Edits to an antibody against a Pseudomonas Amphi-Trp domain-containing protein

The target is an Amphi-Trp domain-containing protein from Pseudomonas: MFDDDAEDTRSRAEQGKKNEQFRDLYMGVKMEIADDADNGSVKSTVRIGKGDLEFIDALTERLEGEGRSVKWDEDNRRLHIDSSEASEE

The starting antibody Fv, numbered sequentially along its heavy (H:) and light (L:) chains, is: VH: EVQLVESGGGLVQPGGSLRLSCAASGFTVSGFEMHWVRQAPGKGLEWVGALDTGGDTDYNSNLKSRFTISRDTSKNTVYLQMNSLRAEDTAVYYCARDKWPSVPDEMPYWGQGTLVTVSS VL: DIQMTQSPSSLSASVGDRVTITCRASESNTNDLSWYQQKPGKAPKLLIYNRGKLQSGVPSRFSGSGSGTDFTLTISSLQPEDFATYYCKQYLGDQLTFGQGTKVEIK

This is the structural model for those sequences.
């Protein structure tokens, strides 16, 4: 689909930057999980930068979709990720 | 290969200003949280501040009014602007990078440092 | 603001000794504490992250433990290359804080 005008171009560029930002965040989290696994741990704690706070819900949903348990510690801006077997409910 | 090279240190008078540069290679500075850490001669490490991927900054609360961290992504360089310098600001200033993009809070990559001397 | 207090400020030990360095934080943060090694004239080197996880390339004689406000770095068998100053570090809220350092000297 073509750009309609300068405002549309700015909007599409802004969304592209956000998509890249989320991808970087998700990749960073996955790399930390792998590093923790190399240390024999299925539990990871990652600090979330202020500029990434808008992505917490999407990140949580993505990680839970991979079979992980996720808890958000808002006060300390930490995401706690447990990659052990999912609990039966 | 990740490299960080600080520059811009030198002798400056009390009350003066100085801008330090951290030239990065092997990665894009906007993809990582970048830190400045200083060390006065014979003393321990003191965090100066950080610039996150979104452009937000945090500073050591004792220094924030005098120091500003910024970046220029076209030059792949992070800056530390220091104003109203005092003798106690004499230190080696290190640039450091976080381990992974956007996370976590550890600094495995450091430059060699640049010396700032504040003296009349 | 979190204050980080290391003990001892300095110590002397022989090659082969078990060395323990402690770090006390003024506020609890059990997942963020890390340890750095610094040799004279060099930049710091990350040893331990998230309390007890070993950074890649760091010898297994280094270990970390603790919880709450009290944390330890242990060198199980001190080697000549371990002469250095060791710093604990915590990043809580908007403030990153180093301990004052512990200098390890070999007799």
């Amino acid at each position: 689909m073509f750009d309609d005008d300068a405002e549309d171009t700015r909007s599409r560029a802004e969304q592209g930057k956000k998509n890249e930002q989320f991808r970087d965040l998700y990749m960073g989290v996955k790399m930390e999980i792998a590093d923790d696994a190399d240390n024999g741990s299925v539990k990871s704690t990652v600090r979330i930068g202020k500029g990434d706070l808008e992505f917490i819900d999407a990140l949580t949903e993505r990680l839970e979709g991979e079979g992980r348990s996720v808890k958000w510690d808002e006060d300390n801006r930490r995401l706690h990720i447990d990659s052990s077997e999912a609990s039966e409910e | 290969e990740v490299q960080l090279v600080e520059s811009g240190g030198g002798l400056v008078q009390p009350g003066g200003s100085l801008r330090l540069s951290c030239a990065a290679s092997g990665f894009t500075v906007s993809g990582f949280e970048m830190h400045w850490v200083r060390q006065a001669p014979g003393k321990g490490l003191e965090w100066v501040g950080a610039l996150d991927t979104g452009g937000d900054t945090d500073y050591n609360s004792n220094l924030k009014s005098r120091f500003t961290i910024s970046r220029d992504t076209s030059k792949n360089t992070v800056y530390l602007q220091m104003n109203s310098l005092r003798a106690e600001d004499t230190a080696v200033y290190y640039c450091a990078r976080d381990k992974w993009p956007s996370v976590p809070d550890e600094m495995p990559y450091w430059g060699q440092g640049t010396l700032v001397t504040v003296s009349s | 603001d979190i204050q980080m207090t290391q003990s001892p400020s300095s110590l002397s030990a022989s090659v082969g000794d078990r060395v323990t360095i402690t770090c006390r934080a003024s506020e609890s943060n059990t997942n963020d504490l890390s340890w750095y090694q610094q040799k004279p004239g060099k930049a710091p080197k990350l040893l331990i992250y998230n309390r007890g996880k070993l950074q890649s390339g760091v010898p297994s004689r280094f270990s970390g433990s603790g919880s709450g406000t009290d944390f330890t770095l242990t060198i199980s068998s001190l080697q000549p290359e371990d002469f250095a100053t060791y710093y604990c570090k915590q990043y809580l809220g908007d403030q990153l804080t180093f301990g004052q350092g512990t200098k390890v000297e070999i007799k």

All structures, and all gains, losses and ties in binding, are computed rather than measured.

The first trial makes H:T53N, H:D56T and L:G93K. H:T53 grazes target D52 (target residues carry no prefix), H:D56 contacts K50 and G51, and the L:G93 backbone hydrogen-bonds to R77. The combination is predicted to strengthen binding and is kept. The new residues make faint contacts at most, while L:T30 gains packing on N76; these changes do not clearly explain the improvement.

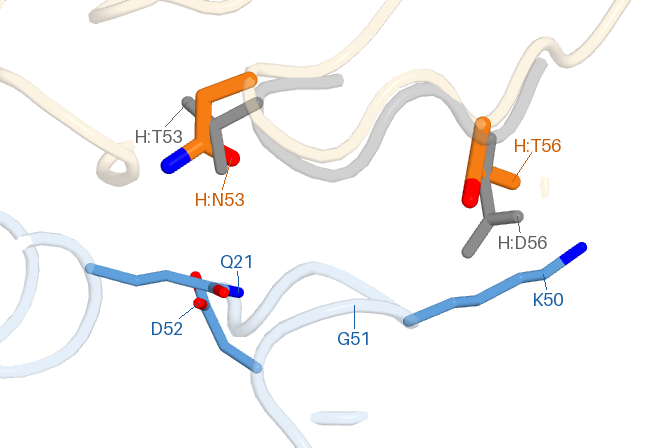
H:D56T and H:T53N near Q21, K50, G51 and D52, with old side chains gray, new ones orange and target residues blue. In every panel, a dashed line is a polar contact in that particular model; only those that persist from model to model count as bonds in the text.

The second trial combines H:D58H, H:K99P and L:Y91K. H:D58 forms a salt bridge with K50, H:K99 pairs with E32 and D35, and L:Y91 holds R47 and R78. Predicted binding weakens sharply against the best design so far. No reliable pose emerges, perhaps because salt bridges are removed while a lysine is placed beside arginines.

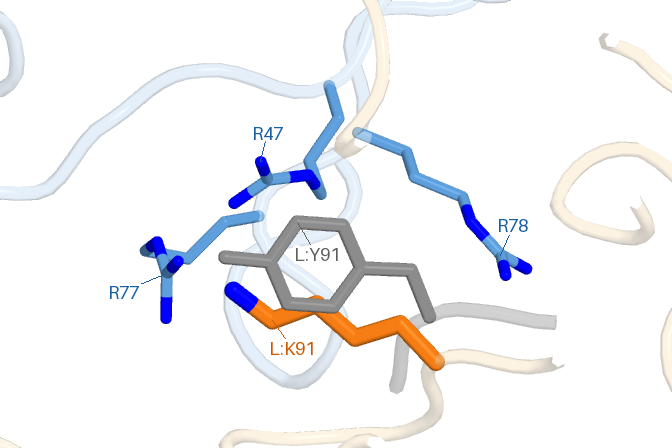
L:Y91K with R47, R77 and R78.

Next come H:D52R, H:V103L and L:D94E. H:D52 brushes K50 and G51, H:V103 rests on V46, and L:D94 pairs with K50 and R77. These edits are predicted to weaken binding. The leucine reaches G28 and V29 too, and the glutamate keeps R77, but the arginine finds no stable partner. The pose shifts and the H:E33–R47 and H:D58–K50 salt bridges break, probably outweighing the added packing.

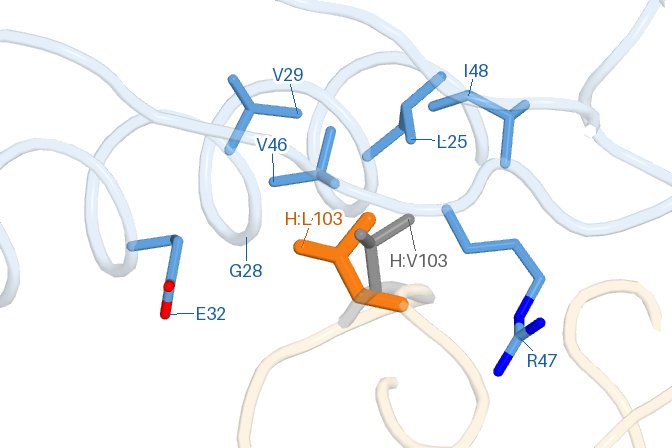
H:V103L among L25, G28, V29, E32, V46, R47 and I48.

The fourth trial tests H:V103A and L:D94Q at two of those sites, with L:K53R, where the lysine contacts D36, N39 and K43. The prediction is weaker binding. Although the arginine pairs with both D35 and D36, alanine scarcely reaches V46 and glutamine forms no salt bridges, either of which could account for the loss.

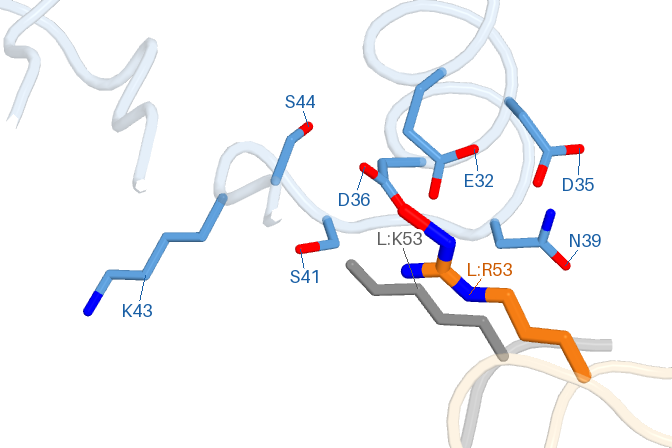
L:K53R near E32, D35, D36, N39, S41, K43 and S44.

H:W100L, H:P101K and H:D105G all alter CDR-H3. The tryptophan lies along helical residues G28, M31, E32 and D35, hydrogen-bonding to E32; the proline skims D24 and G28; the aspartate contacts R47 and pairs with R78. Binding is predicted to weaken greatly. The lysine gains a salt bridge with D24, but leucine and glycine keep only marginal contact, apparently leaving the loop poorly anchored.

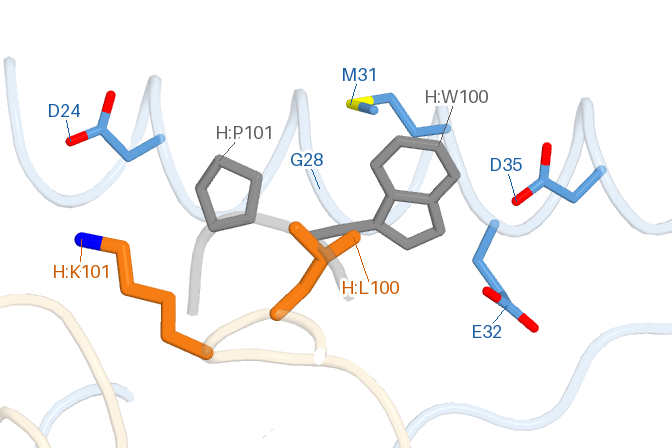
H:W100L and H:P101K beside D24, G28, M31, E32 and D35.

The sixth trial introduces H:T56G, L:K53H and L:L92F. H:T56 lightly touches K50, L:K53 packs on D36 and N39 and forms a salt bridge with D36, and L:L92 leans on N76. Predicted binding strengthens, making this the best design so far, on which subsequent edits build. Histidine keeps the packing without the salt bridge, and phenylalanine only brushes R47 and R78. H:D52 now packs on G49 and hydrogen-bonds to the K50 and G51 backbone, so glycine may let CDR-H2 settle closer, though no edit is isolated.

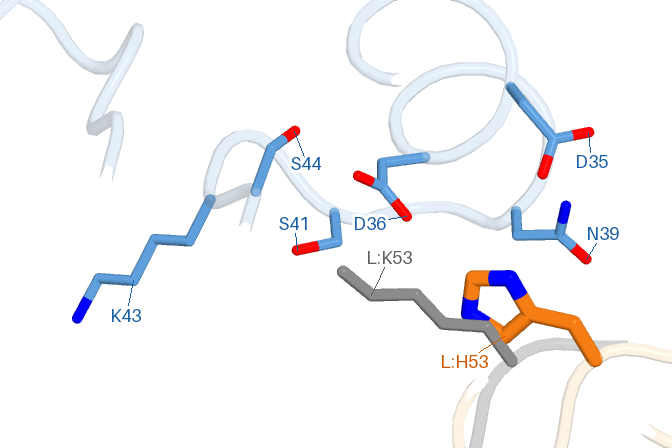
L:K53H near D35, D36, N39, S41, K43 and S44.

In the seventh trial, H:W100L accompanies H:P104L and L:D94V. The tryptophan covers M31, E32 and D35, while H:P104 grazes E32 and L:D94 grazes R47 and R77. The edits are predicted to weaken binding substantially. H:L104 packs on E32 and L:V94 on R77, but H:L100 loses D35 and cannot hydrogen-bond to E32, suggesting that hydrophobicity alone does not replace the indole ring.

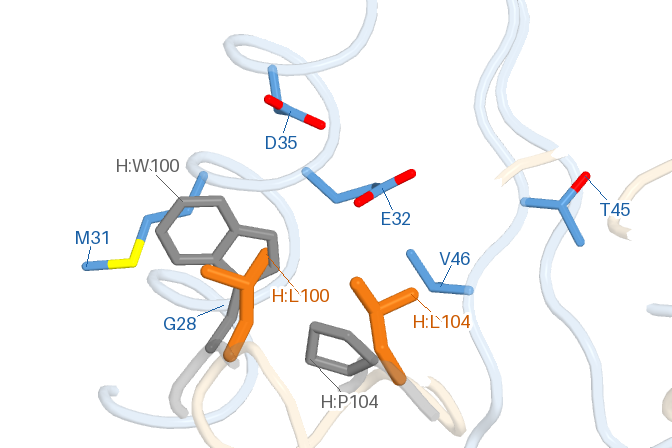
H:W100L and H:P104L with G28, M31, E32, D35, T45 and V46.

The eighth trial joins H:W100L and L:D94V to L:Y91S, replacing a tyrosine that packs on and hydrogen-bonds to R47. A large weakening of binding is predicted. Serine retains only the backbone bond to R78, the pose moves, and H:D105 loses R78. Removing both aromatic rings probably deprives the helix and strand of support together.

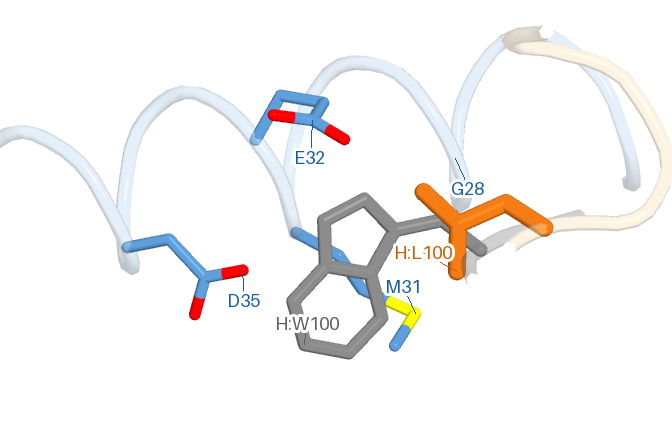
H:W100L against G28, M31, E32 and D35.

The edits H:S30T, L:D32V and L:L96I follow. Only L:D32 has a steady target contact, a salt bridge with R78. Modelled binding becomes much weaker. Valine packs on T45 and R78 but cannot balance the arginine's charge, and backbone bonds from L:Y91 and L:K93 vanish. Since the other two sites stay out of contact, the lost salt bridge is the likeliest cause.

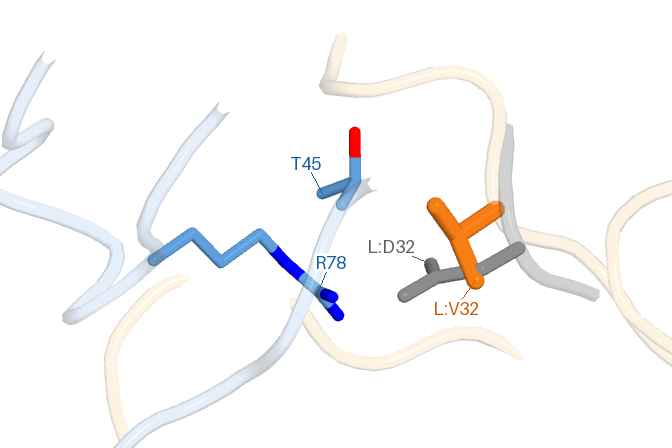
L:D32V beside T45 and R78.

The tenth trial makes H:S102A, L:G52N and L:L96I. The serine packs on L25 and hydrogen-bonds to its backbone; the others have no stable contact. Predicted binding is essentially unchanged, and the edits are not kept. Alanine packs on D24 and L25, so the hydroxyl seems dispensable. H:D105 also loses its bridge to R78, apparently at little net cost.

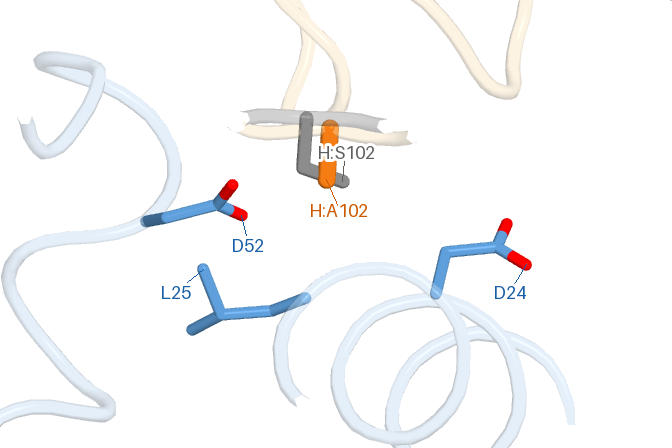
H:S102A near target D24, L25 and D52.

H:G54A, L:H53E and L:Y91I are tried together. The glycine skirts Q21, G51 and D52, the histidine rests on D36 and N39, and the tyrosine holds R47 and R78. This set is predicted to weaken binding markedly. Alanine packs on G51, isoleucine touches R47 without hydrogen bonding, and glutamate sits near E32 and D36, where repulsion probably adds to the loss.

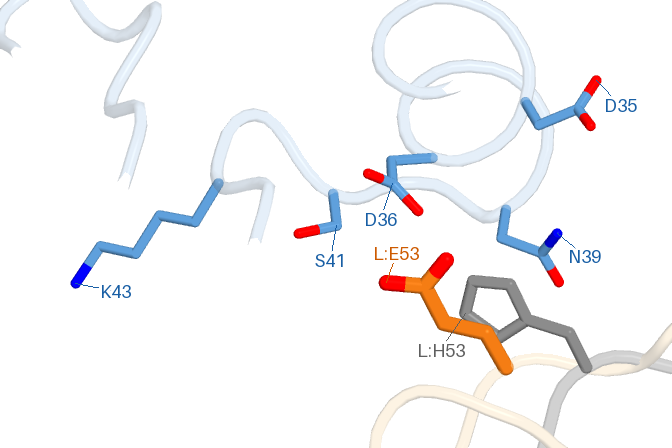
L:H53E near D35, D36, N39, S41 and K43.

The twelfth trial combines H:N53T, H:W100L and L:K93T. H:N53 now hydrogen-bonds to Q21 and D52, H:W100 covers the helix, and the L:K93 backbone bonds to R47 and R77. Far weaker binding is predicted. L:T93 keeps those bonds and adds D75 and N76, while H:T53 loses Q21 and H:L100 loses D35 and the E32 hydrogen bond. H:W100L is never tested alone, but its repeated association with large losses implicates it.

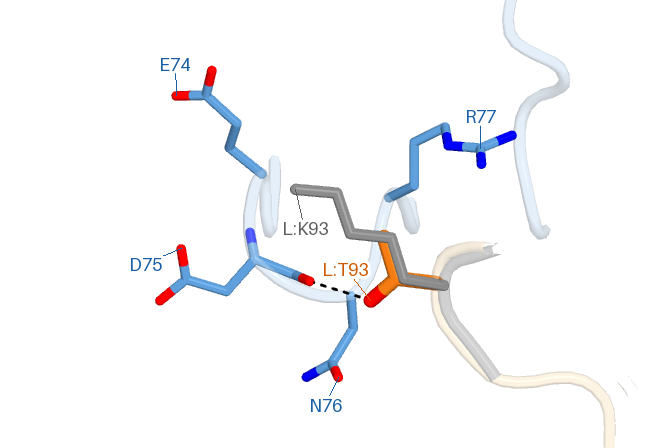
L:K93T with E74, D75, N76 and R77.

H:G31Y, H:P104L and L:F92Y replace residues that only brush the target, at D24, at E32, and at R47 and R78, respectively. Computed binding weakens steeply. H:Y31 finds no steady partner, H:L104 packs on E32 and V46, and L:Y92 on N76. The H:D58–R47 bridge and CDR-H2 bonds to Q21 and G51 disappear, hinting that the bulkier residues disturb the loops.

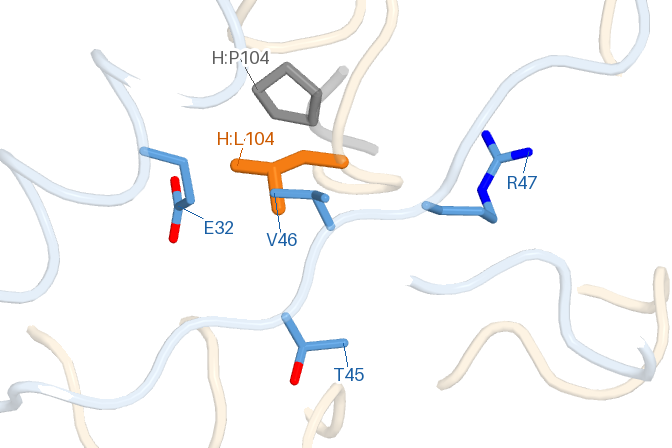
H:P104L among E32, T45, V46 and R47.

The fourteenth trial makes H:G54D, H:P101D and L:F92Y. H:G54 lies near Q21, G51 and D52, H:P101 packs on D24 and G28, and L:F92 grazes R47 and R78. The predicted effect is much weaker binding. The tyrosine again meets N76, but H:D54 faces target D52, H:D101 faces D24, and H:N53 loses its hydrogen bonds. Charge repulsion is a plausible cause.

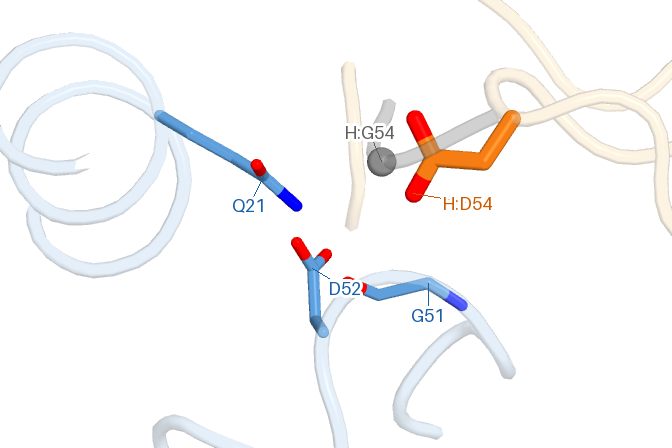
H:G54D near target Q21, G51 and D52.

The fifteenth trial changes the light chain with L:N29V, L:H53N and L:K93T. L:N29 skims N76, L:H53 packs on D36 and N39, and L:K93 bonds through its backbone to R47 and R77. Binding is predicted to weaken considerably. Valine has no steady contact, asparagine keeps only N39, and threonine only R47. With the H:D58–R47 bridge also gone, several small losses may be accumulating.

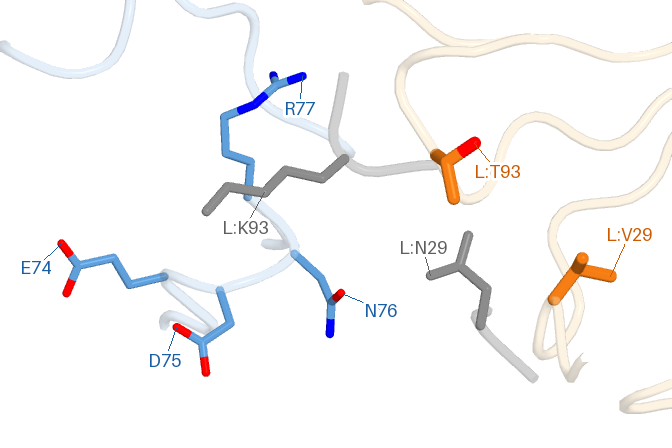
L:K93T and L:N29V near E74, D75, N76 and R77.

The best design overall comes from the sixth trial. It carries H:T53N, H:D56G, L:K53H, L:L92F and L:G93K, and is predicted to bind more strongly than the start: VH: EVQLVESGGGLVQPGGSLRLSCAASGFTVSGFEMHWVRQAPGKGLEWVGALDNGGGTDYNSNLKSRFTISRDTSKNTVYLQMNSLRAEDTAVYYCARDKWPSVPDEMPYWGQGTLVTVSS VL: DIQMTQSPSSLSASVGDRVTITCRASESNTNDLSWYQQKPGKAPKLLIYNRGHLQSGVPSRFSGSGSGTDFTLTISSLQPEDFATYYCKQYFKDQLTFGQGTKVEIK

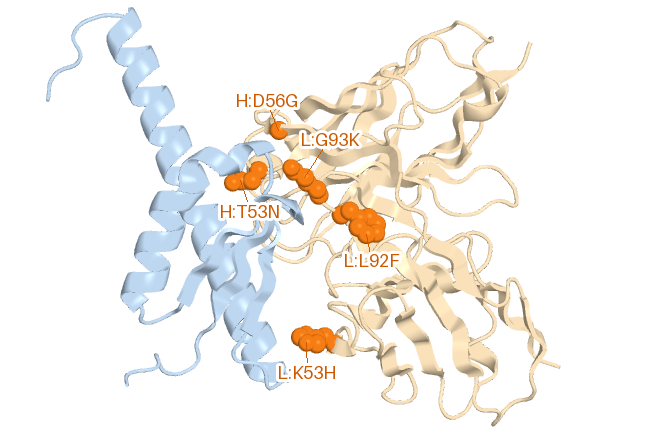
The final complex, with the target pale blue, the binder pale orange and side chains differing from the start as orange spheres.

The predictions favor a binder suited to two contrasting surfaces. On the acidic helix, they favor tryptophan at H:100 over M31, E32 and D35, medium-sized valine at H:103 against G28, V29 and V46, a small residue at H:102, and histidine at L:53 beside D36 and N39. The basic patch of R47, K50, R77 and R78 suits carboxylates at H:33, H:58 and L:32, with tyrosine at L:91 to pack and hydrogen-bond. Around G49 to D52, they favor polar H:D52 and H:N53, with glycines at H:54 and H:56.

Although every edit is tested in combination, the predictions argue against shrinking the aromatics at H:100 and L:91, removing the charge at L:32, replacing the prolines at H:101 and H:104, and adding acids opposite D24, D36 or D52. Extra local packing seems to offer little when it comes at the expense of the surrounding salt bridges and backbone hydrogen bonds.